# Mutating a nanobody against a phage protein

The target is a phage protein from Bacilli: MAKLLSVRDWDFNNIGNVFELDEVTPVFEQEHRADENGEIIKDREGKPRNFATDRIIGQNYSVTILDGKFKKKSTQIKILDPKALITNDDIMKKDSVKVTFVNLECSMQGNPMYYRAEKIEFV

The starting nanobody, numbered sequentially along its chain: EVQLVESGGGLVQPGGSLRLSCAASGFTFSSYNMGWFRQAPGQEREFVAWIVSSSGRTYYSDSAKGRFTISRDNAKNTVYLQMNSLKPEDTGVYFCAKLDVDPRTGDSYLSWGQGTQVTVSS

A model of the two together, with the target as the first chain:
């Protein structure tokens, strides 16, 4: 598994604006659930546990950075739009798919860092 | 015409293992992402595991990580779920899923099998 970039490894301004699209996977909606007693089910740290459902609410785009300091590194960019504009089969058939993202931003601090965008566009 | 037929469910004691199979037909199997979901009575389906067609990369729910393994055999048009260290909370109907895209709208949706019952109890 390739290492995801962290906020410490990533200078948002040094990644360029064109990426190689490698893979698309669905984003499943997450929810909290209650046990038989009506109590919210917690994880090992005492926080509400997240359960992924069968509802597709978006797509994760796995990309390779093509320019800048982090050239050849990979990351995932989440778009909360369930429409899939390209399939993994199409990506394989085309040999190379270059994309840009509208309003690319860091969506959550953490390790790994989470990134999101409004839209994907094909070059 | 698309058919997904799950098998391998059954009754097992806590700590036991089961291997689920999903035989697929009616589409070019190797081109589609596949997954496993489960549903306990009174609950909505819960994501368990996912395998990407192109890369073979796998993804798991937090509850499945370290205990379950999804795999596929493109020559047999079959996706598998190896379930180890089973717990009572793993009880439910397990569904094979195929990722589809509506060519007219671009909407992503899942096509489902009929499910196989897994019961974990002493």
């Amino acid at each position: 598994m390739a290492k995801l970039l962290s906020v410490r490894d990533w200078d948002f301004n040094n990644i360029g604006n064109v990426f190689e699209l490698d893979e698309v996977t669905p984003v499943f909606e997450q929810e909290h659930r209650a046990d038989e007693n009506g109590e919210i089910i917690k994880d090992r740290e005492g926080k509400p546990r997240n359960f992924a459902t069968d509802r597709i609410i978006g797509q994760n785009y796995s990309v390779t950075i093509l320019d800048g300091k982090f050239k050849k590194k990979s990351t995932q960019i989440k778009i909360l739009d369930p429409k899939a504009l390209i399939t993994n089969d199409d990506i394989m058939k085309k040999d190379s798919v270059k994309v840009t993202f509208v309003n690319l931003e860091c969506s959550m601090q953490g390790n790994p860092m989470y990134y999101r965008a409004e839209k994907i566009e094909f070059v | 015409e698309v058919q997904l037929v799950e098998s391998g469910g059954g009754l097992v004691q806590p700590g036991g293992s089961l291997r689920l199979s999903c035989a697929a037909s009616g589409f070019t199997f190797s081109s589609y992402n596949m997954g496993w979901f489960r549903q306990a009575p009174g609950q909505e389906r819960e994501f368990v595991a996912w395998i990407v067609s192109s890369s073979g990369r796998t993804y798991y729910s937090d509850s499945a990580k370290g205990r379950f393994t999804i795999s596929r055999d493109n020559a047999k048009n079959t996706v598998y779920l190896q379930m180890n260290s089973l717990k009572p909370e793993d009880t439910g109907v397990y569904f094979c899923a195929k990722l589809d895209v509506d060519p007219r709208t671009g909407d992503s949706y899942l096509s489902w099998g009929q499910g196989t019952q897994v019961t974990v109890s002493s």

All structures and binding outcomes here are computed predictions, and none has been measured.

Design 1. What do S54I/S55H/T105W, in the nanobody's CDR2 and CDR3 loops, do to the starting design? Result: they are predicted to be very damaging. Originally, S54 rests against target N88 and M92, S55 hydrogen-bonds to target E23, and T105 makes a backbone hydrogen bond with target K83. The mutant cannot be placed reliably on the target. The larger side chains may crowd the interface, though none can be blamed individually. The start remains the running best.

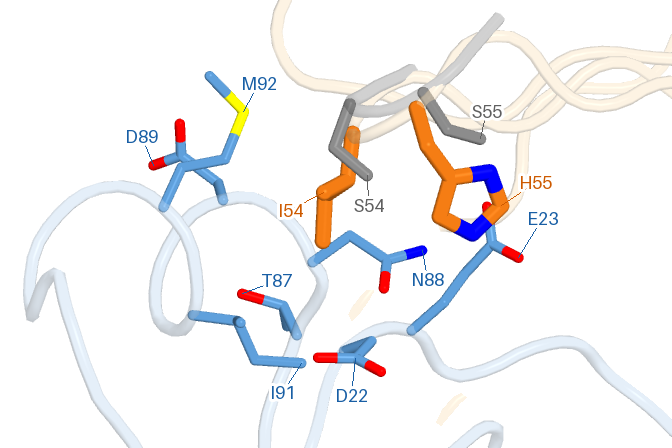
S54I/S55H overlaid on the earlier pose near target E23, N88 and M92, with old side chains gray, new ones orange and target residues blue. These views use one predicted model apiece and draw its polar contacts as dashes; a bond that most other predictions lack is treated as absent in the text.

Design 2. How does S31I/S54F/R57F, which makes CDR1 and CDR2 more hydrophobic, fare? Result: the set is predicted to be strongly harmful and is dropped. In the running best, S31 hydrogen-bonds to target D89, S54 lies against a target helix, and R57 forms a salt bridge with target E23. No dependable binding arrangement emerges for the mutant, perhaps because isoleucine and phenylalanine offer those acidic groups no polar partner.

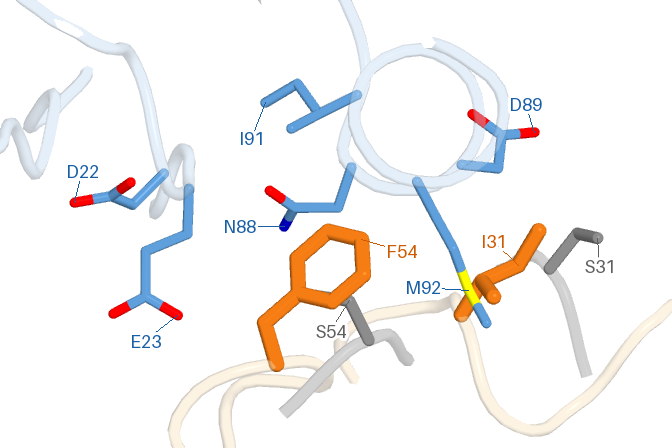
S54F/S31I with target E23, N88, D89 and M92.

Design 3. What about S55K/R57Y in CDR2, together with D107Q in CDR3? Result: this is predicted to be highly damaging, so the start stays. The mutations remove the salt bridges from binder R57 to target E23 and from binder D107 to target K83, along with the S55 hydroxyl that bonds to E23. These losses could matter, but the modelled complex is too uncertain to show what the replacements do.

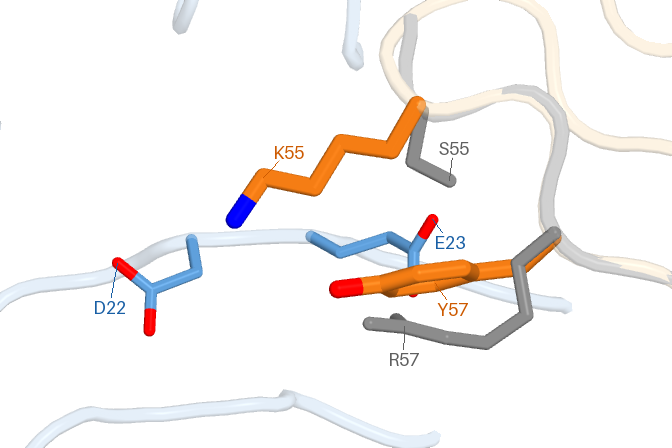
R57Y/S55K superimposed on the earlier pose, beside target D22 and E23.

Design 4. What happens when CDR3 takes L99G/G106N/Y109F? Result: the mutations are predicted to be very harmful and are not kept. Binder L99 and Y109 only graze the target, both at I56, while G106 pairs its backbone with that of target A84. The mutant has no trustworthy placement. Glycine can adopt backbone shapes that are difficult for other residues, so moving it within the loop may upset that pairing.

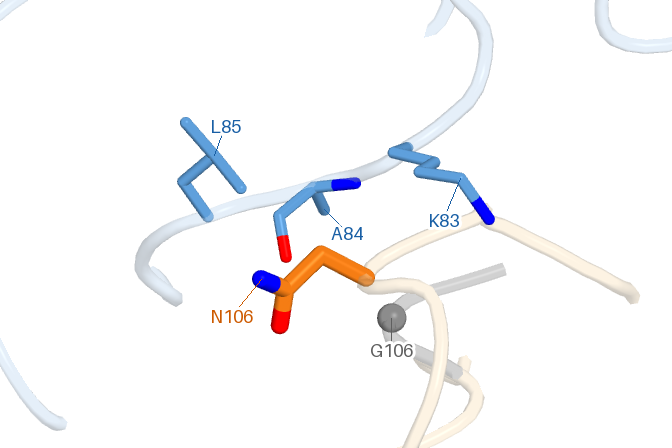
G106N laid onto the earlier pose, with target K83, A84 and L85.

Design 5. What comes of S31K/V52T/S108A, with a mutation in each CDR? Result: the combination is predicted to be strongly advantageous and becomes the running best. Binder V52 simply rested against target E23, whereas the similarly shaped T52 keeps that contact and adds a hydrogen bond. A108 gives up the serine's hydrogen bond to target Q59, but stays against target I56 and bonds backbone to backbone with target P82. K31 still touches target D89, although it loses the hydrogen bond and sits near the like charge of target K93. Elsewhere, binder R45 gains a backbone hydrogen bond with target R33, and binder V101 settles against target A84. The new hydroxyl beside E23 is an appealing explanation, but the credit belongs to the mutations as a set.

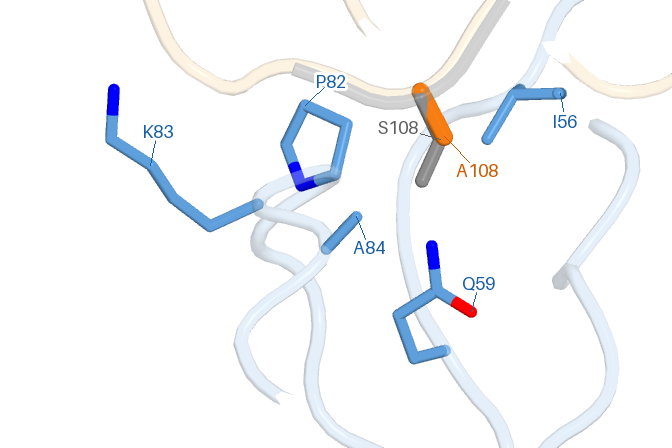
S108A among target I56, Q59 and P82.

Design 6. How does the running best respond to the charge changes R57E/Y59R/L110E, in CDR2 and CDR3? Result: they are predicted to be severely damaging and are discarded. Binder R57 and Y59 both engage target E23, and L110 lies against target D54 and I56. The mutant's position is unresolved, but each new glutamate would land near a target acid, making repulsion plausible.

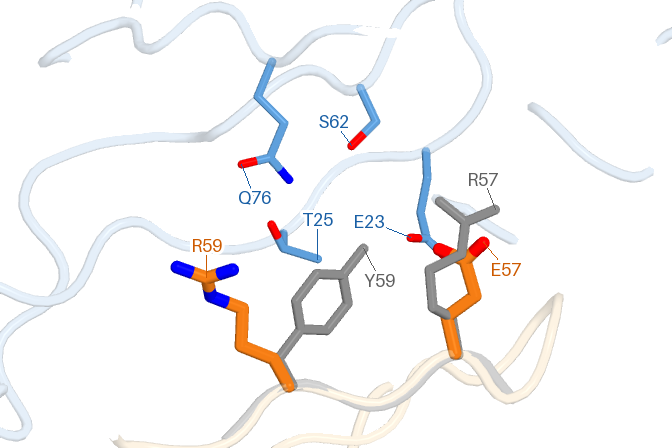
Y59R/R57E overlaid on the earlier pose, near target E23, T25, S62 and Q76.

Design 7. What does L99R do alone in CDR3? Result: it is predicted to be very harmful, and leucine stays. Binder L99 only brushes target I56, yet with arginine there is no convincing complex. So slight a contact does not explain the outcome. The leucine may instead help support the loop's shape.

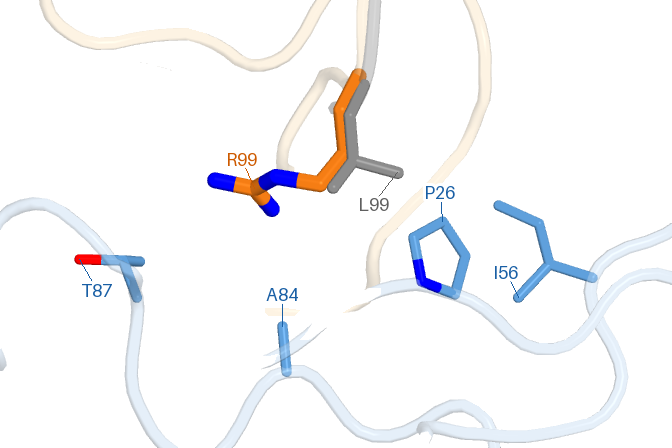
L99R placed on the earlier pose, with target P26, I56, A84 and T87.

Design 8. What is the effect of N33D in CDR1? Result: this mutation is predicted to be highly damaging and is left behind. Binder N33 lightly touches target V24 and N88, and the mutant cannot be positioned with confidence. Aspartate is nearly the same size as asparagine, so the likelier cause is its negative charge or the loss of a hydrogen-bond donor.

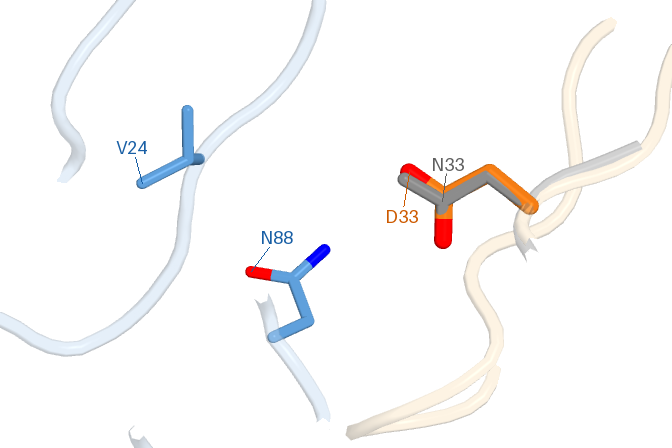
N33D on the earlier pose, beside target V24 and N88.

Design 9. How does T52R in CDR2 fare? Result: arginine is predicted to be strongly harmful here, so threonine is retained. Binder T52 both touches and hydrogen-bonds to target E23, while the mutant yields no reliable structure of the complex. A positive charge might seem a natural partner for glutamate, but such a long side chain probably lacks room.

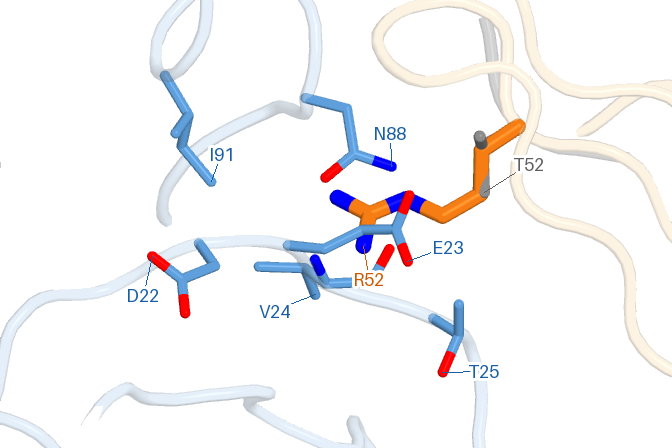
T52R superimposed on the earlier pose, near target E23, V24, T25 and N88.

Design 10. And T52I at the same position? Result: it is predicted to be very damaging, and T52 stays again. Isoleucine cannot make threonine's hydrogen bond to target E23, and the binding arrangement becomes uncertain. The starting valine also lacked that bond yet had a defined placement, which suggests that the extra bulk matters too.

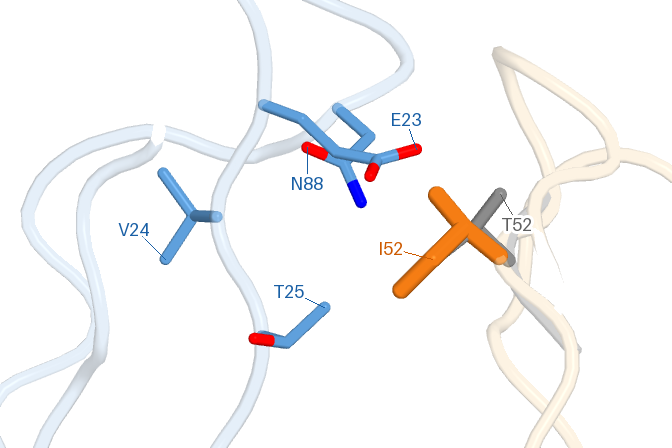
T52I laid onto the earlier pose, with target E23, V24, T25 and N88.

Design 11. What follows from Y59E/T105V/D107R, across CDR2 and CDR3? Result: the set is predicted to be severely harmful and is not carried forward. Binder Y59 hydrogen-bonds to target E23, while T105 and D107 hold target K83 through a backbone hydrogen bond and a salt bridge, respectively. The new contacts cannot be read reliably, but E59 would face an acid and R107 a lysine, so like charges may be responsible.

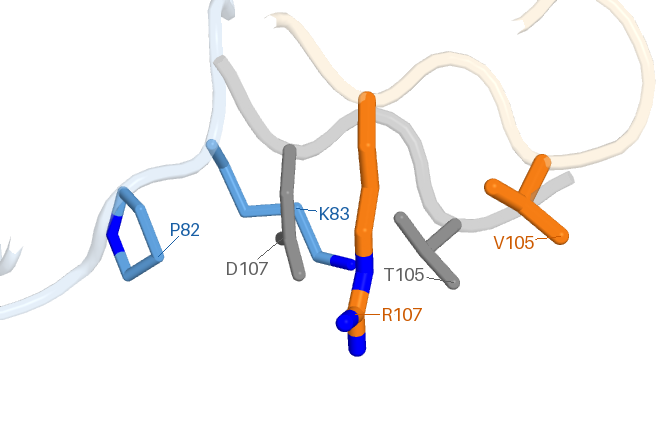
D107R/T105V overlaid on the earlier pose, next to target P82 and K83.

Design 12. What does R57S do in CDR2? Result: it is predicted to be helpful, and joins S31K/V52T/S108A in the running best. The arginine's salt bridge with target E23 gives way to a hydrogen bond from serine. A salt bridge is not automatically the better contact. With binder hydroxyls already gathered around this glutamate, a short serine may fit more easily and give up less freedom of movement than arginine.

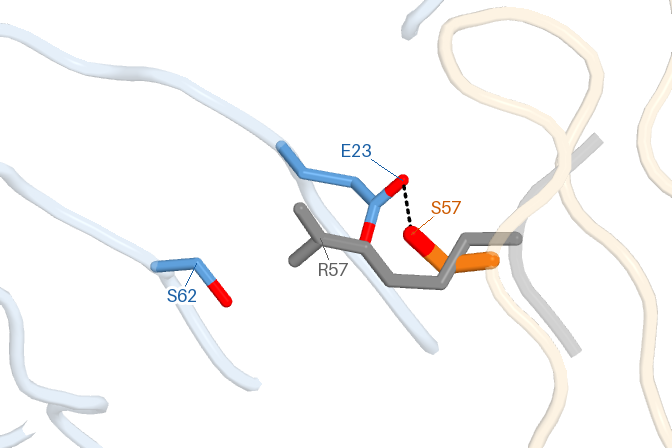
R57S with target E23 and S62.

Design 13. What about Y59K, a little further along CDR2? Result: the mutation is predicted to be highly damaging, so tyrosine stays. Binder Y59 hydrogen-bonds to target E23 and leans on target T25, and the lysine version finds no credible placement. Although lysine complements the glutamate's charge, it probably cannot replace a rigid ring that both covers surface and positions a hydroxyl.

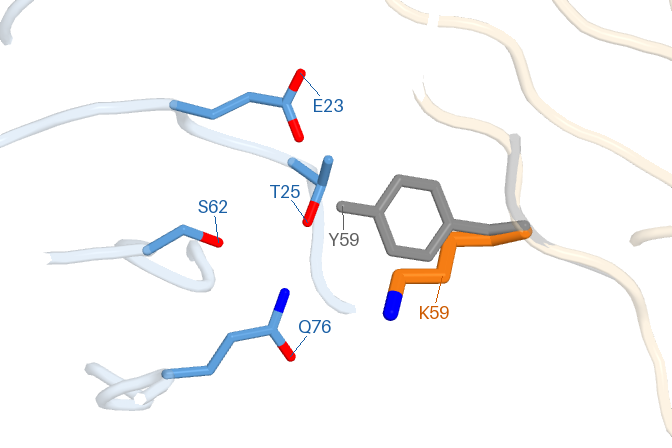
Y59K placed on the earlier pose, near target E23, T25, S62 and Q76.

Design 14. What happens with the CDR3 mutation G106N on its own? Result: it is predicted to be very harmful, and glycine is kept. The nanobody shifts on the target, the backbone hydrogen bond to target A84 disappears, and N106 merely skims target K78. Binder E44 also loses its backbone hydrogen bond with target R33 and its salt bridge with target R55. Binder K31 moves away from the like charge of target K93, which evidently does not compensate. As design 4 suggested, the backbone pairing may need glycine's small size or flexibility.

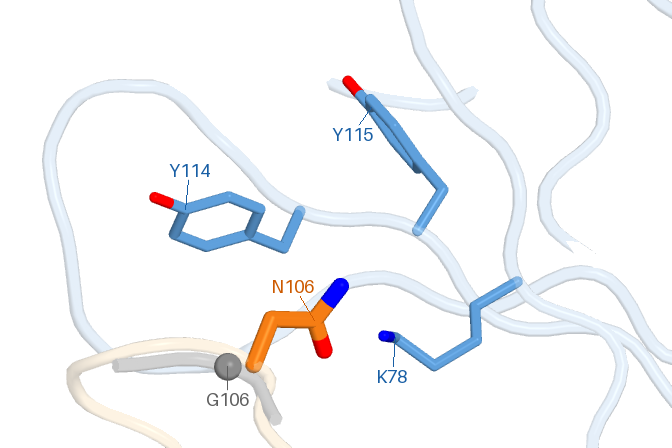
G106N with the old binder laid onto the new pose, near target K78, Y114 and Y115.

Design 15. How does T52Y/S55R/V101I, in CDR2 and CDR3, turn out? Result: it is predicted to be strongly damaging, leaving the running best unchanged. Binder Y52 still touches target E23, but now contacts target T25 and hydrogen-bonds there instead. R55 only grazes target D22 and E23, losing the serine's hydrogen bond. I101 keeps the valine's contact with target A84, while binder S54 no longer rests on target N88. Disruption of the network around E23 is a likely cause, though this design isolates no single mutation.

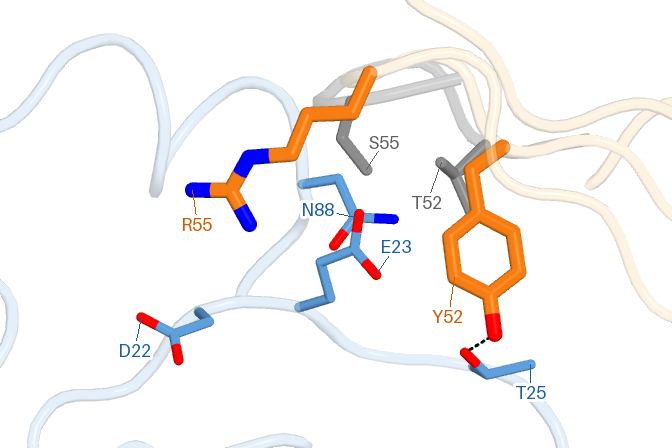
T52Y/S55R with target D22, E23, T25 and N88.

The best overall is design 12, carrying S31K/V52T/R57S/S108A. Together these mutations are predicted to be strongly advantageous over the start, with moderate confidence in the modelled interface.

Its sequence is: EVQLVESGGGLVQPGGSLRLSCAASGFTFSKYNMGWFRQAPGQEREFVAWITSSSGSTYYSDSAKGRFTISRDNAKNTVYLQMNSLKPEDTGVYFCAKLDVDPRTGDAYLSWGQGTQVTVSS

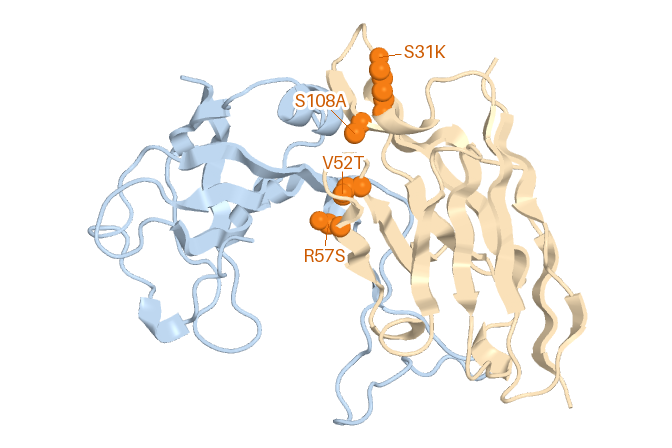
The whole final complex, with the target pale blue, the binder pale orange and the side chains that differ from the start as orange spheres.

What does this target want from a binder? The predictions favor hydroxyl groups around target E23, supplied by compact T52, S54, S55 and S57 and by Y59, which also rests on target T25. In CDR3, they favor glycine at 106 for backbone pairing with target A84, an acidic D107 opposite target K83, and nonpolar V101, A108 and L110 against target A84 and I56. In CDR1, neutral N33 hydrogen-bonds to target N88 in the final model, while K31, like A108, is supported only as part of a set.

The rest of the modelled interface is untested by mutation. Binder F37, F47 and W50 gather around target F28, and binder E44 and R45 form salt bridges with target R55 and D54, respectively.

The predictions argue against larger residues at binder position 52, aspartate at 33, lysine at 59, arginine at 99 and asparagine at 106. Less directly, the combined mutations argue against bulk at 54 and 55, and against placing acids opposite target E23 or D54.